A binder to this site on an Anaerolineae glyoxalase faced a mixed chemical problem. The surface, largely strands and loops, interleaved nonpolar side chains with charged and polar groups, which are costly to remove from water unless they find new partners.

Target sequence: MRLRLELFVKSVPESADFYTRVLGFETVSYQPDNYSVFRLGEIQIALQDRAQLPDDHPLKPQHDERSGLAVEIVLEVDDLDATYARVQNANWPIADELGKRPWGTRDFRVIDPNGLYIRVNELTQ

Starting nanobody (VHH): QVQLQESGGGLVQAGGSLRLSCAASGSIDEIFNTGWYRQAPGKLRELVAAITSFGLANYADSVKGRFTISRDNAKNTVYLQMNSLKAEDTAVYYCNAIIDVDGVVGNYWGQGTQVTVSS

Backbone model:
Amino acid sequence: MRLRLELFVKSVPESADFYTRVLGFETVSYQPDNYSVFRLGEIQIALQDRAQLPDDHPLKPQHDERSGLAVEIVLEVDDLDATYARVQNANWPIADELGKRPWGTRDFRVIDPNGLYIRVNELTQ
Amino acid sequence: QVQLQESGGGLVQAGGSLRLSCAASGSIDEIFNTGWYRQAPGKLRELVAAITSFGLANYADSVKGRFTISRDNAKNTVYLQMNSLKAEDTAVYYCNAIIDVDGVVGNYWGQGTQVTVSS
């Protein structure tokens, strides 16, 4: 079984810049007026412009609606400190600073350009 | 390996019609997005039309109302119905698809088919 994320975003160039430059995803295909695909390890994310959705489509955001309400995306990375440094060097705002949590693991948090809450967690067994 | 094969190109009078087909062959798990690009001599390759796996179509402004994209997922084939053709539609038309092959998603292109619209 595999999970794939398909995101309908405000701006494909802006989201692609975040996932590639800030988080280190590789570009599989960049077609901003069509369908763009990015990969990090086993994770695949597709980006489509939300403007391409018909107004009555179930995935069409209501006026200025924040994406991903009640969803936290957890990325488990091999080198948390290197990933944190990458995000800092990209000058992307840190939503919650790198630290050890009460439940025992280290993470930090960022928000993507669409409002998606992302927890970057150290890899566990 | 995966191959995309275009067909249906040729010479047509202005105002006429052509239907392009692109069949994907090989070991294919899923085709996510597929469509057509074109390139005229001395110009950059441009998107003509694309269609998602759930049927959402997107068109270049220059072809809206004249071209229709459709797909037959059972046959792994995408079609471009080209009506009211103009001389400026003359180009090599390339099939493009984003394809999952055994868990690896890749970007694939056909070899191209010539469309020539004469006055």

All structures, and every gain, loss or unchanged result described here, were estimated by computation rather than measured. Numbering is sequential along each chain, not by an antibody scheme, and residues belong to the binder unless assigned to the target. Each variant was compared with its parent, the best design at that point.

## Variant 1: N33M and L56I

Predicted binding after N33M in CDR1 and L56I in CDR2 was worse than that of the parent. Neither design could be placed reliably on the target, so contacts offered no explanation, and the mutations' effects could not be separated. The starting sequence was retained.

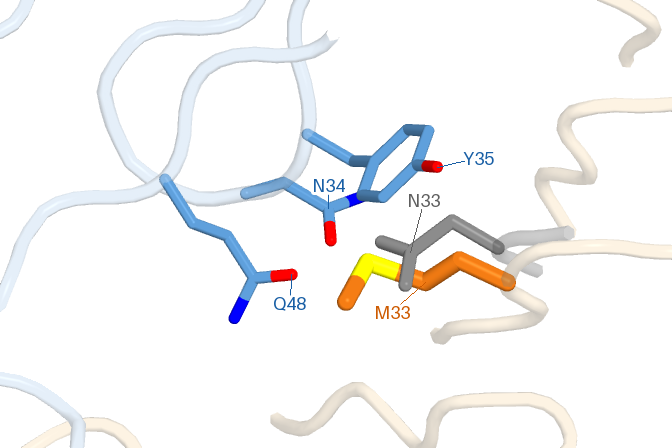
N33M is shown with the old side chain in gray, the new one in orange, and target N34, Y35 and Q48 in blue. Only one of the repeated predictions is pictured each time, with dashes for its possible hydrogen bonds; only those that persist from model to model count as bonds in the text.

## Variant 2: G103Q and V105W

The CDR3 mutations G103Q and V105W gave a large gain in predicted affinity. Unlike its parent, this variant adopted a well-defined pose. Q103 rested against target R2 and formed a backbone hydrogen bond with target Q44. W105 packed against target R4, V37, Q44 and I45, with backbone hydrogen bonds to target R39 and Q44. The broad indole plausibly suited this patch of aliphatic groups and long polar side chains, although this comparison could not apportion credit. Both mutations were carried forward.

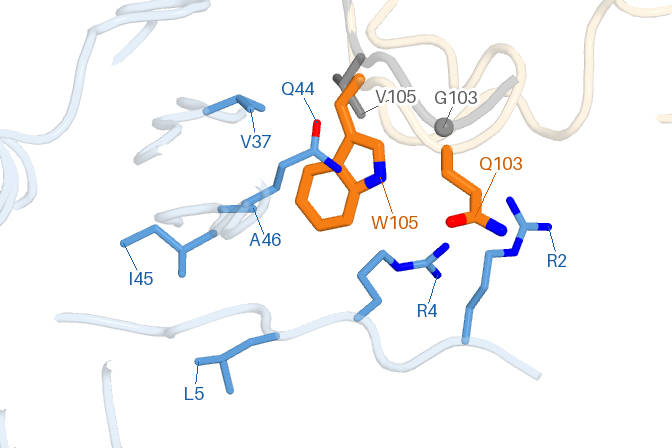
G103Q and V105W are shown with target R2, R4, V37, Q44 and I45.

## Variant 3: V104R

The binder was changed by V104R in CDR3, with no net effect on modelled binding. Valine had only grazed target R39 and Q44, whereas arginine lay against target R39, bringing like charges together. Added packing may have offset the repulsion. The parent was kept.

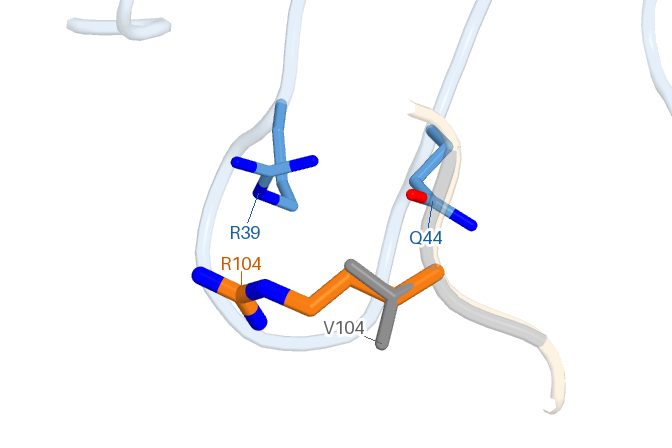
V104R is shown beside target R39 and Q44.

## Variant 4: N107D

With N107D in CDR3, predicted binding went up. Both residues hydrogen-bonded to and packed against target S29, while framework Y37 lost its hydrogen bond to target N34. A carboxylate may have been the better acceptor, but the contacts did not establish a cause. N107D joined the parent.

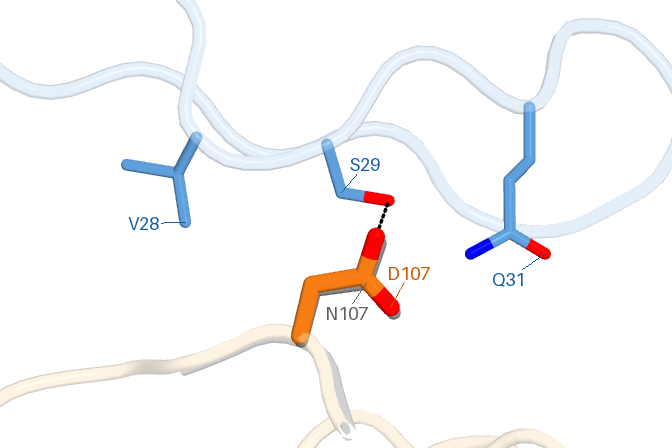
N107D is shown with target V28, S29 and Q31.

## Variant 5: W105V

Computed binding after the reversion W105V was far worse than that of the parent. Valine kept the backbone hydrogen bond to target R39 but packed only against target Q44. I98 also lost its packing against target V37, and Q103 its backbone hydrogen bond to target Q44. The indole therefore appeared both to cover the strand surface and to steady the surrounding loop. W105 was retained.

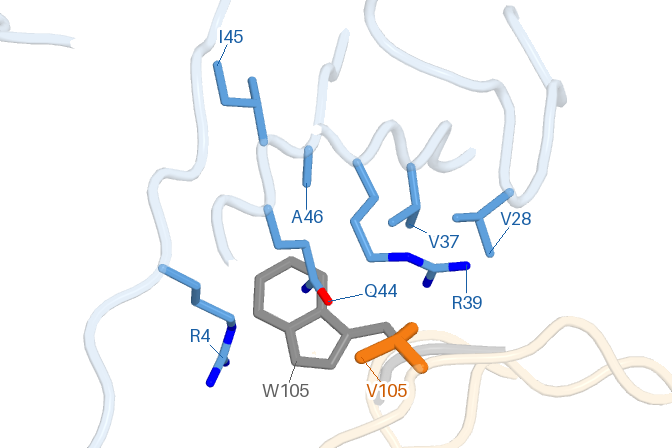
W105V is shown with target R4, V37, R39, Q44 and I45.

## Variant 6: D107A

The D107A variant matched its parent in predicted affinity. Alanine gave up the hydrogen bond to target S29 and merely brushed target S29 and Q31, while N58 lost a hydrogen bond to the backbone of target D33. These bonds thus seemed dispensable, which cautioned against attributing the N107D gain to hydrogen bonding. D107 stayed.

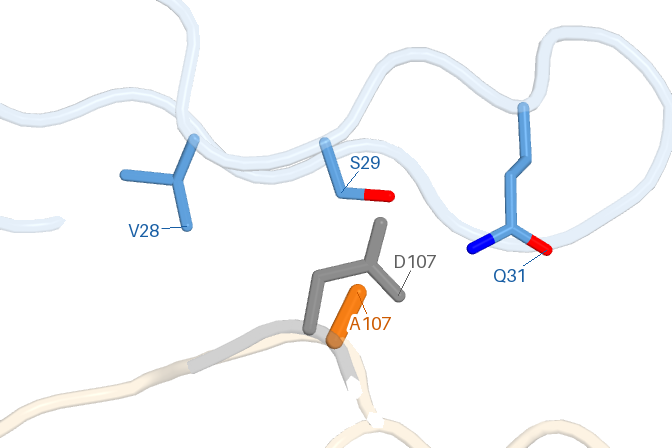
D107A is shown near target V28, S29 and Q31.

## Variant 7: F32L

F32L was introduced in CDR1, and a large enhancement of predicted binding followed. Leucine packed against target R4 and Y35, as phenylalanine had, and Y37 regained its hydrogen bond to target N34. The smaller, branched side chain may have let the surfaces settle together more closely. F32L was carried forward.

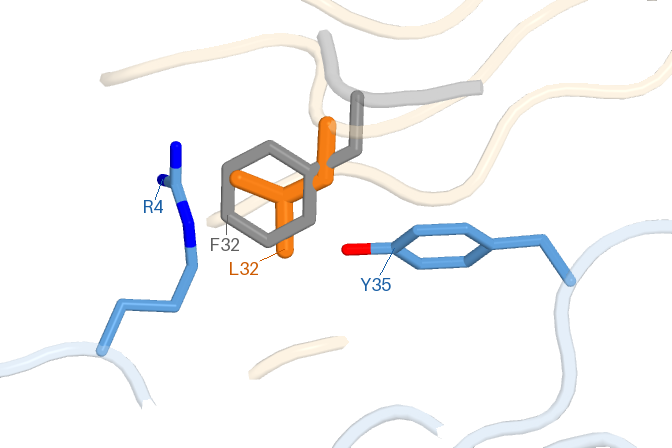
F32L is shown with target R4 and Y35.

## Variant 8: N33G

With N33G, modelled binding fell sharply. Asparagine had hydrogen-bonded to target N34 and lain against target Y35, which glycine scarcely reached. Y37 and L47 also lost their contacts with target N34. New packing of A50 against target N34 and of W105 against target A46 evidently did not compensate, suggesting that N33 helped seat this target loop. The mutation was discarded.

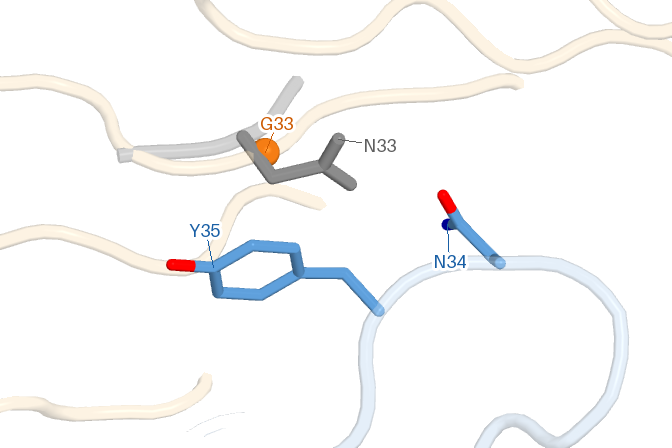
N33G is shown beside target N34 and Y35.

## Variant 9: Q103G and W105V

Predicted binding after the paired reversions Q103G and W105V was weaker than that of the parent. Glycine only skimmed target R2 and Q44, and valine packed against target Q44 alone. Backbone hydrogen bonds at both positions disappeared, as did the contacts of Y37 with target N34 and I98 with target V37. The loss agreed in direction with variant 5, but the parents differed, so the contribution of Q103 remained unresolved. Neither reversion was kept.

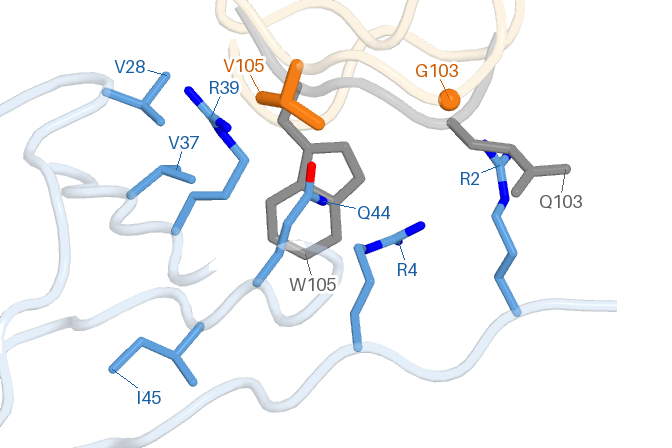
Q103G and W105V are shown with target R2, R4, V37, R39 and Q44.

## Variant 10: L32Q

The L32Q variant showed a large loss of predicted affinity. Glutamine still lay against target Y35 but no longer against target R4, and the hydrogen bond from Y37 to target N34 was lost. Together with F32L, this suggested a preference for a nonpolar side chain of moderate size. L32 was retained.

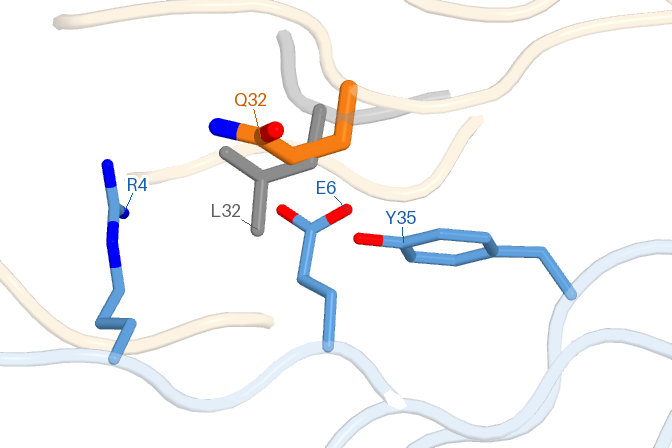
L32Q is shown with target R4, E6 and Y35.

## Variant 11: E30D

CDR1 was changed by E30D, with essentially no effect on computed binding. Aspartate preserved the salt bridge that glutamate had made with target R4, so the flexible arginine apparently accommodated either length of acid. The parent kept E30.

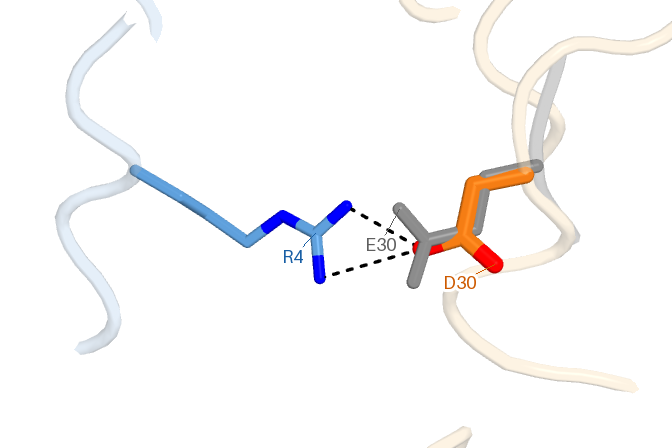
E30D is shown beside target R4.

## Variant 12: D107Y

With D107Y, predicted binding dropped steeply. Aspartate had hydrogen-bonded to target S29, whereas the tyrosine variant had no dependable pose from which to read contacts. Because alanine had been tolerated, excess bulk was a likelier cause than loss of charge. The parent was unchanged.

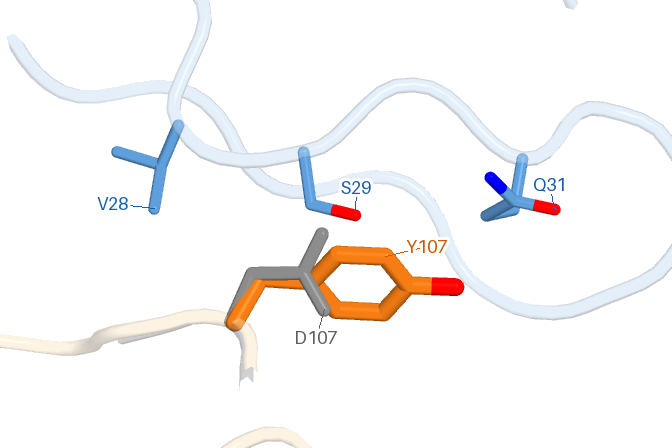
D107Y is shown with target V28, S29 and Q31.

## Variant 13: D100Q

Modelled binding after D100Q in CDR3 was far poorer than that of the parent. Aspartate had formed a salt bridge with target R2, and with the longer, neutral amide the binder could no longer be placed with confidence. The charge pair probably helped anchor the loop. D100 was retained.

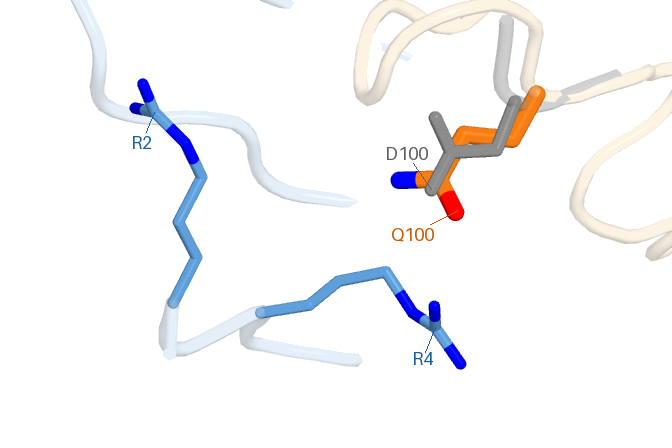
D100Q is shown with target R2 and R4.

## Variant 14: L56Y and D100Y

Combining L56Y and D100Y produced a large loss in predicted affinity. Y56 lay against target P54, as leucine had. Y100 packed against and hydrogen-bonded to target R2, but the salt bridge was gone. Although W105 gained a hydrogen bond to target Q44, Q103 lost its packing against target R2 and its backbone bond to target Q44, and Y37 lost its bond to target N34. Removal of the acid was a plausible cause, given D100Q, but L56Y was not tested alone. Both mutations were discarded.

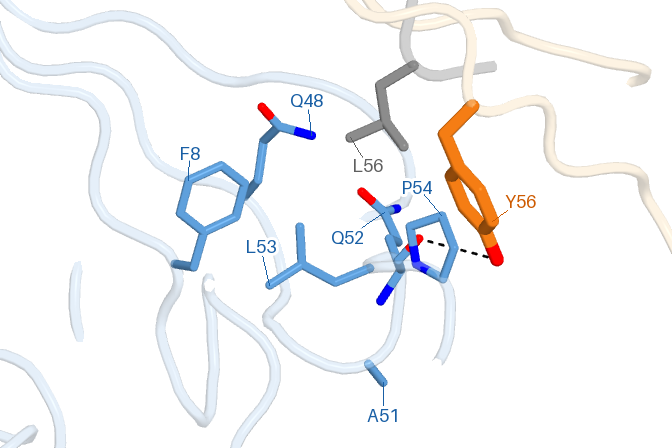
L56Y is shown with target F8, Q48, Q52, L53 and P54.

## Variant 15: E30P

E30P was introduced, and predicted binding was impaired. The salt bridge to target R4 disappeared, and proline made no persistent contact with the target. Since aspartate had been tolerated, the missing charge was a likely cause, although proline may also have distorted CDR1. E30 was kept.

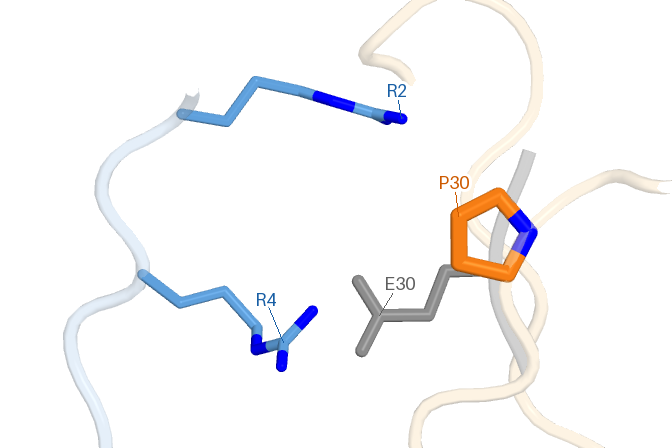
E30P is shown with target R2 and R4.

## The final design and the target's preferences

The best design was variant 7, which carried F32L, G103Q, V105W and N107D. Its predicted binding was far better than that of the starting nanobody, and its interface was modelled with confidence.

Final sequence: QVQLQESGGGLVQAGGSLRLSCAASGSIDEILNTGWYRQAPGKLRELVAAITSFGLANYADSVKGRFTISRDNAKNTVYLQMNSLKAEDTAVYYCNAIIDVDQVWGDYWGQGTQVTVSS

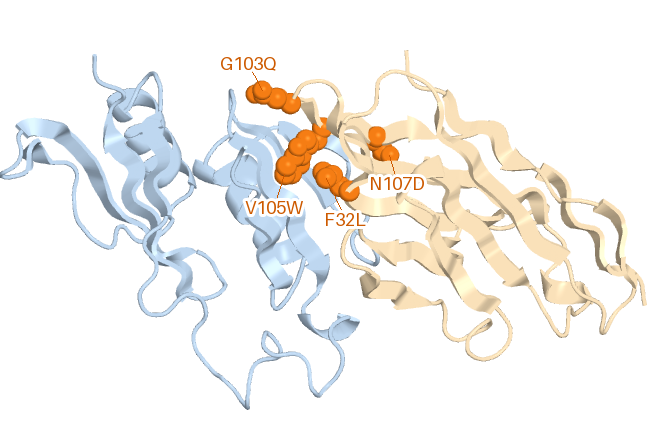
The final complex is shown with the target in pale blue, the binder in pale orange, and the side chains that differ from the start as orange spheres.

The predictions favored acids facing the target's arginines: aspartate at position 100 for target R2, and either glutamate or aspartate at 30 for target R4. They also favored tryptophan at 105 across target R4, V37, Q44 and I45, leucine at 32 against target R4 and Y35, and asparagine at 33 beside target N34 and Y35. Y37, L47, L56, I98 and Q103 were among the supporting contacts, although none was mutated alone.

Position 104 accepted valine or arginine, and position 107 fared best with aspartate or alanine. The predictions argued against removing either arginine-facing acid, shrinking W105 to valine, stripping the side chain from N33, placing an aromatic or polar residue at 32, or putting a bulky ring at 107.